Interviewer: The target is a DUF4878 domain-containing protein from Ignatzschineria.

Target sequence: MFHKFKILLRTSIVGLTLFITACTPSHSPEESIQLFYESLNQQNYPELLSLFNIEENLKDPSAEAEAYEILSIIFTDLALNIQEKGGINKIEYHTIEYNSEKNRAIVRYTLYYNDGDYQFDTLVLTEDHTGFWQLTIE

Starting nanobody, numbered sequentially: EVQLVESGGGLVQPGGSLTLSCAASGSDIVFPFMAWYRQAPGKKRELVAGISRLGRLKYMDSVKGRFTISRDNAKNSVYLQMNSLRAEDTAVYYCAAIYIFSPEFLYWGQGTLVTVSS

Here is the predicted structure of the unmutated complex.
Amino acid sequence: MFHKFKILLRTSIVGLTLFITACTPSHSPEESIQLFYESLNQQNYPELLSLFNIEENLKDPSAEAEAYEILSIIFTDLALNIQEKGGINKIEYHTIEYNSEKNRAIVRYTLYYNDGDYQFDTLVLTEDHTGFWQLTIE
Amino acid sequence: EVQLVESGGGLVQPGGSLTLSCAASGSDIVFPFMAWYRQAPGKKRELVAGISRLGRLKYMDSVKGRFTISRDNAKNSVYLQMNSLRAEDTAVYYCAAIYIFSPEFLYWGQGTLVTVSS
């Protein structure tokens, strides 16, 4: 009994690990949120801006430039707050609520900082035409 | 529900001054970015001035040196001091707030009219 349980648990872990390392065909809402916070921590503004599909949503070059500037100002404030708290420790996901078409998600999570602080947050994401989940601008 | 309420608009002569105020209610949120936009008849709505929670500023070129944006995070309020007003500043002025951690993302006030006329 115990030996069979141990073998079954190891098989499940190996299967999960292989799935994680080989999973490249689609992006999930959680993966985009992780990328958002990783990019904030690294101050990778090109990657941060790519998570917002400004061109497709606005379709006006002057409005796009303004949105990029405003978002960059916001990202600078958020990055400073993260640095003051010693960086990001982990993200704990709680719920994902999809719309009926399954192309929009509301994700509720807790962000943990390295100084021991934390905050509960919500992000809204939409799946683009290539299957990647982007942060919503409405 | 978040509501933004503008005040301080009115009729003023060229060269005059006005102060616009906007108070946010219905939330404890300190918005990452608050701004004033304006729209003249027949024109697109345009960003006049914006301010981040930590005080980072943006002004449109034509108002630099004449307008000053400020905010009071404790009062959930943003202000626009408008000096040396010109006829081309005549517009409806709208308060806006951005909160990227919300389904609404962007909130608008109802607007306050500023008329600069002799």
């Amino acid at each position: 009994m115990f030996h069979k349980f141990k073998i079954l648990l190891r098989t499940s872990i190996v299967g999960l690990t292989l799935f994680i390392t080989a999973c490249t065909p689609s992006h999930s809402p959680e993966e985009s949120i992780q990328l958002f916070y990783e990019s904030l921590n690294q101050q990778n503004y090109p990657e941060l801006l790519s998570l917002f599909n400004i061109e497709e949503n606005l379709k006006d070059p002057s409005a796009e430039a303004e949105a990029y500037e405003i978002l960059s100002i916001i990202f600078t404030d958020l990055a400073l707050n993260i640095q003051e708290k010693g960086g990001i420790n982990k993200i704990e996901y709680h719920t994902i609520e999809y719309n009926s078409e399954k192309n929009r998600a509301i994700v509720r999570y807790t962000l943990y900082y390295n100084d021991g602080d934390y905050q509960f947050d919500t992000l809204v994401l939409t799946e683009d035409h290539t299957g990647f989940w982007q942060l919503t601008i409405e | 529900e978040v509501q933004l309420v503008e005040s301080g608009g009115g009729l003023v002569q060229p060269g005059g001054s006005l102060t616009l105020s906007c108070a946010a209610s219905g939330s404890d949120i300190v918005f990452p970015f608050m701004a004033w936009y304006r729209q003249a008849p027949g024109k697109k709505r345009e960003l006049v001035a914006g301010i981040s929670r930590l005080g980072r500023l943006k002004y449109m070129d034509s108002v630099k040196g004449r307008f000053t944006i400020s905010r009071d995070n404790a009062k959930n309020s943003v202000y626009l001091q408008m000096n040396s007003l010109r006829a081309e500043d005549t517009a409806v002025y709208y308060c806006a707030a951005i909160y990227i951690f919300s389904p609404e993302f962007l909130y608008w006030g109802q607007g306050t009219l500023v008329t600069v006329s002799s």

Designer: All structures and binding effects here are computed predictions, not laboratory measurements.

Interviewer: What does F33W, in the binder's CDR1, do?

Designer: It is predicted to be harmless but no better, so the starting design remains the reference, the best so far. Both rings rest against target Ile70, Ile73 and Ile74, suggesting that this hydrophobic helix face accepts either aromatic.

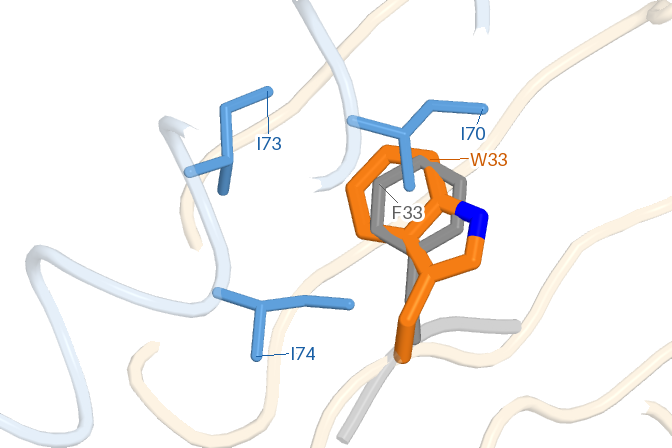
F33W beside target Ile70, Ile73 and Ile74, with the old side chain gray, the new one orange and target residues blue. Only one of the repeated predictions is pictured each time, with dashes for its possible hydrogen bonds; the text follows the consensus of the predictions, so the two can differ.

Interviewer: And I98M, in CDR3?

Designer: Predicted affinity decreases. Isoleucine contacts target Ile74, and methionine reaches Ile70 as well. That extra reach may not repay the cost of holding a more flexible side chain still.

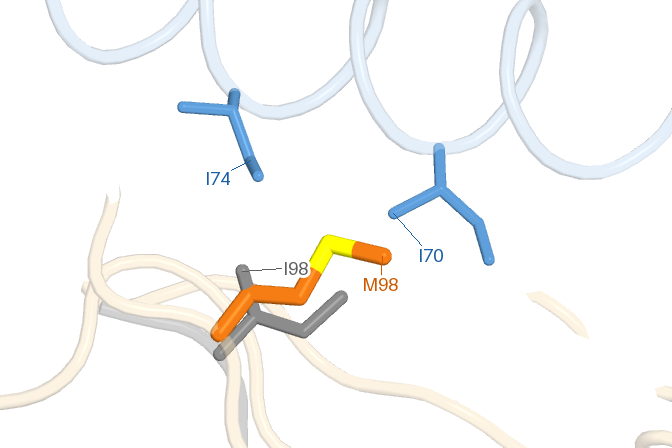
I98M with target Ile70 and Ile74.

Interviewer: How does F33L fare?

Designer: It is predicted to be very harmful. The binder can no longer be placed reliably, so leucine's contacts are unknown. Since tryptophan is tolerated, covering the target's three isoleucines probably takes a broad aromatic ring.

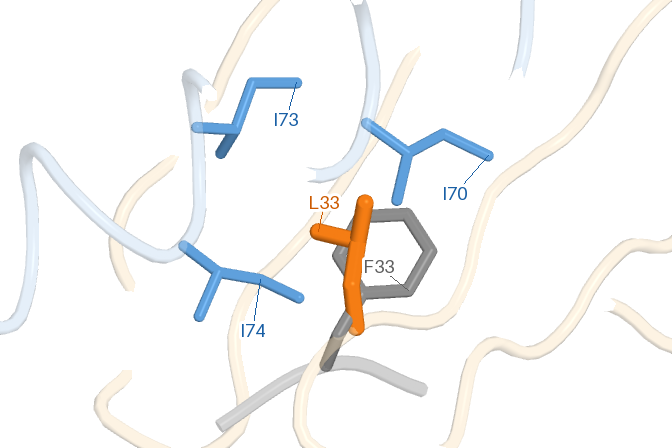
F33L with target Ile70, Ile73 and Ile74.

Interviewer: What about S52V, in CDR2?

Designer: Predicted affinity decreases sharply. Serine hydrogen-bonds to target Asp77, whereas the valine variant has no dependable binding arrangement. Valine lacks a hydroxyl and may leave that carboxylate facing a nonpolar group.

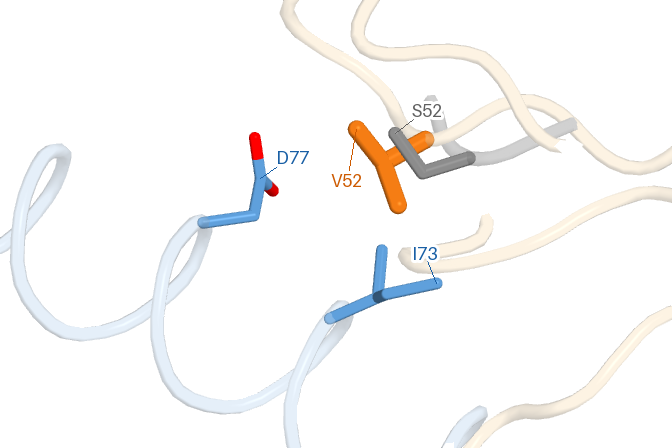
S52V with target Ile73 and Asp77.

Interviewer: And S52Y?

Designer: This is also predicted to diminish binding greatly, again leaving the placement uncertain. Tyrosine has a hydroxyl, but its ring is probably too bulky for the space where serine meets target Asp77.

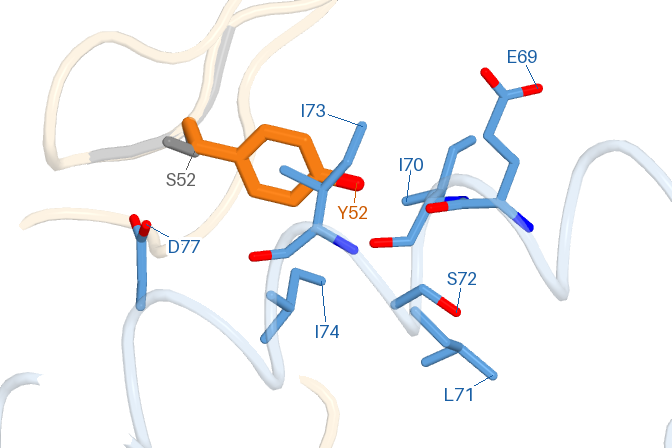
S52Y laid onto the reference pose, with target Glu69 through Ile74 and Asp77.

Interviewer: What happens with S102G, in CDR3?

Designer: It is predicted to boost binding and becomes the reference. Serine only grazes target Thr122 and Val124, while glycine forms a backbone-to-backbone hydrogen bond with Thr122. Glycine's conformational freedom may let the loop settle against that strand. Binder Phe101 also gains target Phe36, while binder Pro103 loses its packing against Val124.

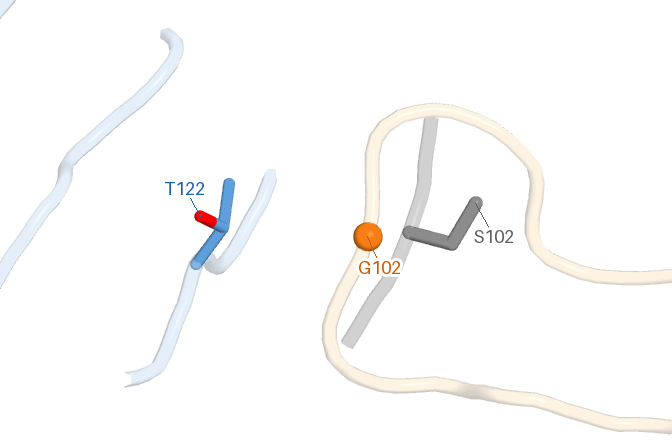
S102G with target Thr122.

Interviewer: What does L54I do in CDR2?

Designer: It is predicted to be harmful. Both residues lie against target Asp77, but the binder's backbone hydrogen bond from this position disappears. Isoleucine branches closer to the backbone, which may disturb that geometry.

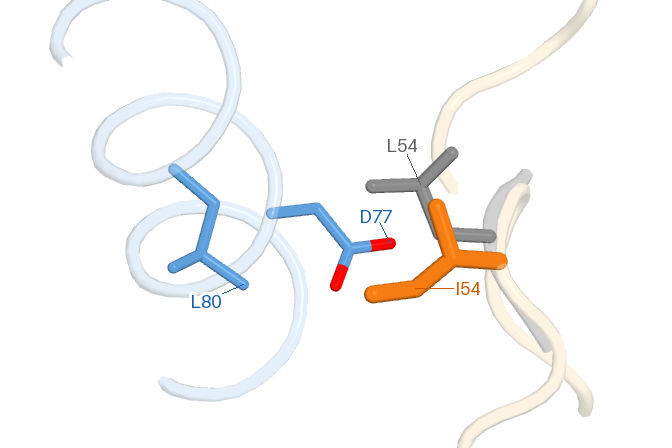
L54I with target Asp77 and Leu80.

Interviewer: How about R53E in CDR2, with I100L and F105N in CDR3?

Designer: Predicted affinity increases, and all three enter the reference. Binder position 53 keeps its backbone hydrogen bond to target Asp77. Leu100 retains target Ile74 and adds Ile137. Asn105 gives up phenylalanine's contacts with target Phe52 and Leu71, keeps Ile137, and hydrogen-bonds to Glu138's backbone through both backbone and side chain.

Elsewhere, binder Leu54 gains target Leu80 and Leu106 gains Ile137, while Phe101 loses Phe36. A better hold on the target's C-terminal end could explain the result, but this trial isolates no mutation.

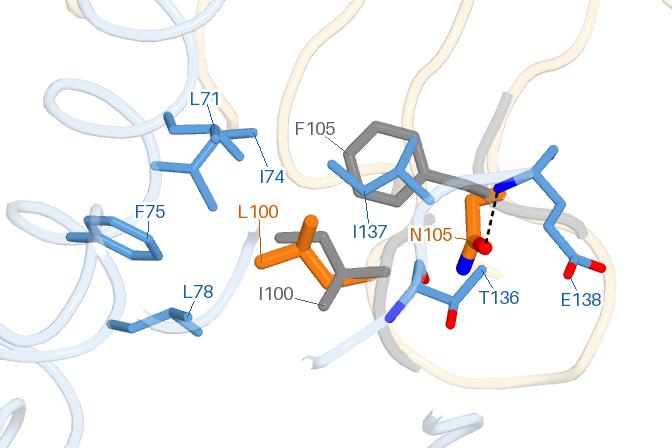
I100L and F105N with target residues including Leu71, Ile74, Ile137 and Glu138.

Interviewer: And I98W, L100Y and F101Y together in CDR3?

Designer: They are predicted to be very harmful. Binder Trp98 shifts from target Ile74 to Ala67 and Ile70, and both Tyr100 and Leu106 lose target Ile137. Tyr101 keeps target Asp121 and Leu123. The larger rings may crowd the loop, though the blame cannot be divided.

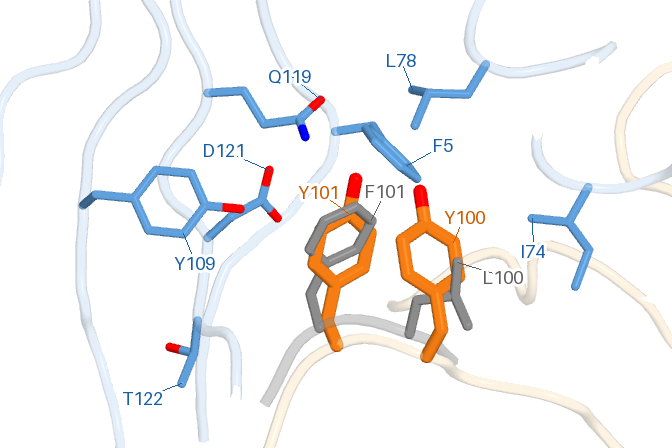
F101Y and L100Y with target residues including Ile74, Leu78 and Asp121.

Interviewer: What comes of S52I, F101Y and P103T?

Designer: Predicted affinity decreases steeply, and the binder sits differently. Its Ile52 touches target Asp77 without serine's hydrogen bond. Tyr101 moves from target Asp121 and Leu123 to Glu138, and Thr103 skims target Asn57 instead of Val124 and Glu138. Losing serine fits the earlier results, but the other mutations may contribute.

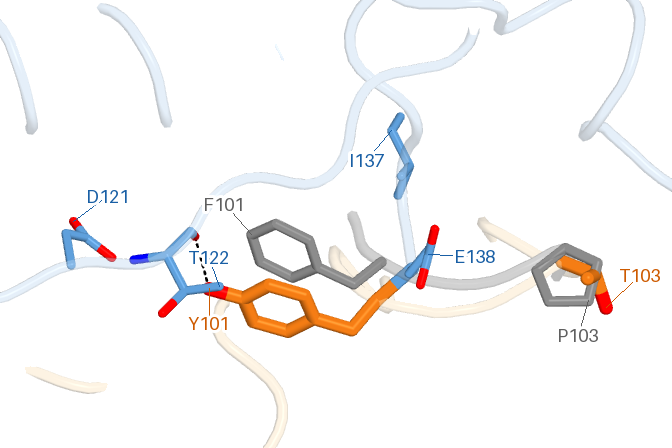
F101Y and P103T with target Asp121, Thr122, Ile137 and Glu138, the old binder laid onto the new pose.

Interviewer: What about P103K, in CDR3?

Designer: Predicted affinity is essentially unchanged, and the reference stays. Proline only brushes target Val124 and Glu138. Lysine leans on target Ile106 but brings its positive charge near Arg108, so benefit and cost may cancel.

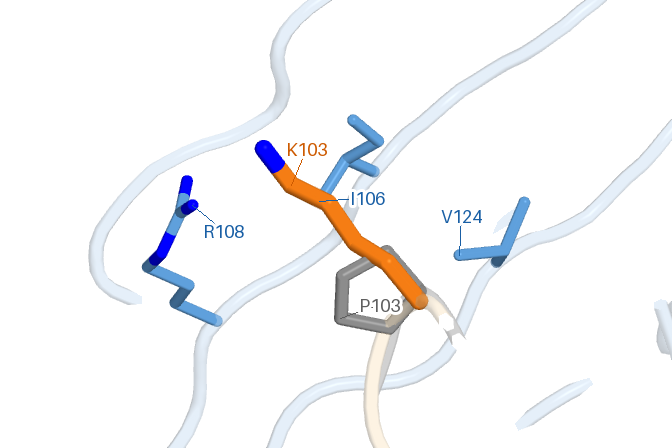
P103K with target Ile106, Arg108 and Val124.

Interviewer: And P32N, in CDR1?

Designer: It is predicted to be helpful and joins the reference. Both residues contact target Ile74, so the local contacts do not explain why. Binder Phe101 regains target Phe36, perhaps because replacing proline lets the loops adjust.

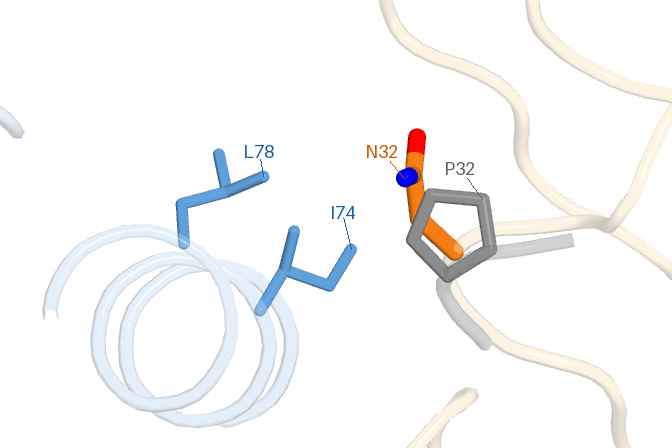
P32N with target Ile74 and Leu78.

Interviewer: How do F101I, N105Y and L106F fare in CDR3?

Designer: They are predicted to diminish binding. Binder Ile101 keeps target Asp121 but loses Phe36, Leu78 and Leu123. Tyr105 hydrogen-bonds to the backbone of target Val124 and Thr136 instead of Glu138, and Phe106 touches Glu138 without leucine's backbone bond. Either the lost packing or the rearranged bonds could be responsible.

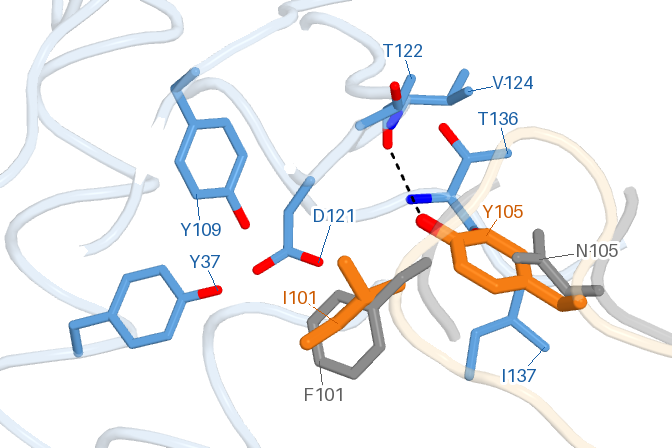
F101I and N105Y with target residues including Asp121, Val124, Thr136 and Ile137.

Interviewer: What about K58Y in CDR2, with I98M and F101A?

Designer: Predicted affinity decreases. Binder Tyr58 replaces a salt bridge to target Glu69 with simple packing, Met98 again adds target Ile70, and Ala101 retains only target Asp121. New contacts elsewhere apparently do not compensate. I98M was unfavorable alone, so the cost of the other two is uncertain.

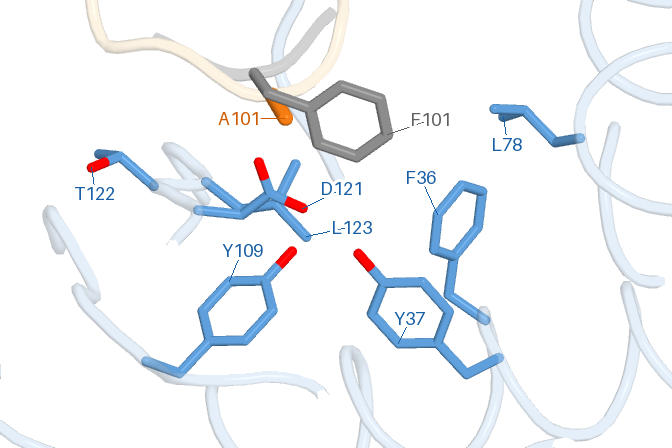
F101A with target residues including Phe36, Leu78, Asp121 and Leu123.

Interviewer: What does E104R do in CDR3?

Designer: It is predicted to be harmless, without improving on the reference, and is not kept. Either side chain hardly reaches target Glu138, which may be why reversing the charge matters little.

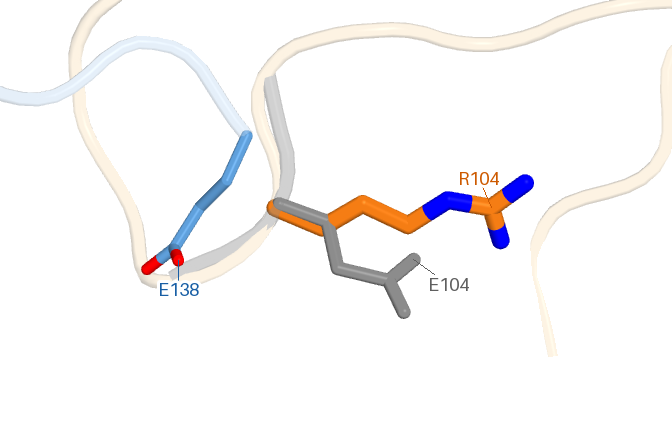
E104R with target Glu138.

Interviewer: And E53R, in CDR2?

Designer: Predicted affinity holds about level, so the reference keeps Glu53. Both residues bond to target Asp77 through their backbone, which needs no particular charge. This suggests that the earlier three-mutation gain comes from I100L, F105N or both.

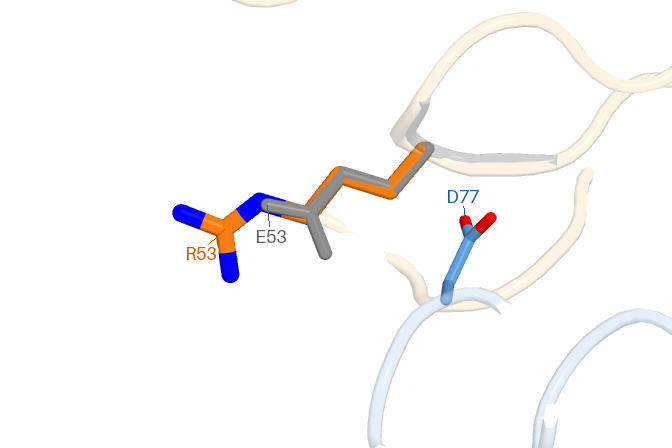
E53R with target Asp77.

Interviewer: Where does that leave the design?

Designer: The overall best carries P32N, R53E, I100L, S102G and F105N. It is predicted to bind far better than the start, with a confidently modelled interface.

Its sequence is: EVQLVESGGGLVQPGGSLTLSCAASGSDIVFNFMAWYRQAPGKKRELVAGISELGRLKYMDSVKGRFTISRDNAKNSVYLQMNSLRAEDTAVYYCAAIYLFGPENLYWGQGTLVTVSS

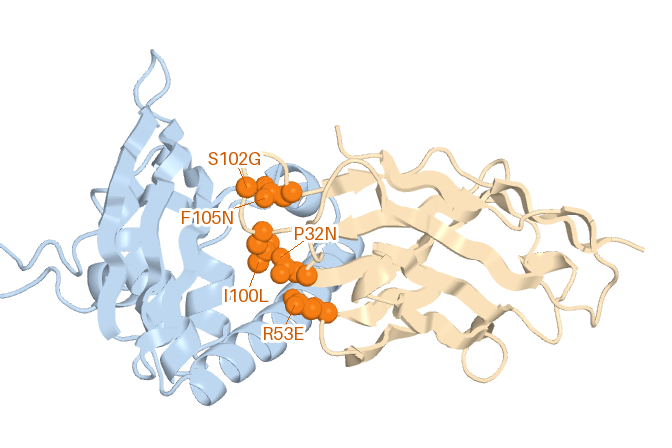
The final complex, with the target pale blue, the binder pale orange and side chains that differ from the start as orange spheres.

Interviewer: What does this target want from a binder?

Designer: The predictions favor hydrophobic cover for target Ile70, Ile73 and Ile74, with an aromatic at binder position 33 and isoleucine at 98. Target Asp77 is best served by the binder's small, polar Ser52, backbone bonds from 53 and Leu54, and a salt bridge from Arg56. Binder Lys44 and Lys58 pair with target Asp60 and Glu69, though no trial isolates these salt bridges.

In CDR3, the favored design has Phe101 against target Phe36, Leu78 and Leu123, Gly102 bonded to target Thr122, and Leu100, Asn105 and Leu106 holding the target's Ile137 and Glu138 end. Asparagine is preferred over proline at binder position 32, while 53, 103 and 104 tolerate the charge changes tried.

The predictions argue against leucine at 33, larger residues at 52, isoleucine at 54 and methionine at 98. Less certainly, because the evidence comes from combined mutations, they also disfavor bulky rings at 98 and 100 and replacing Phe101.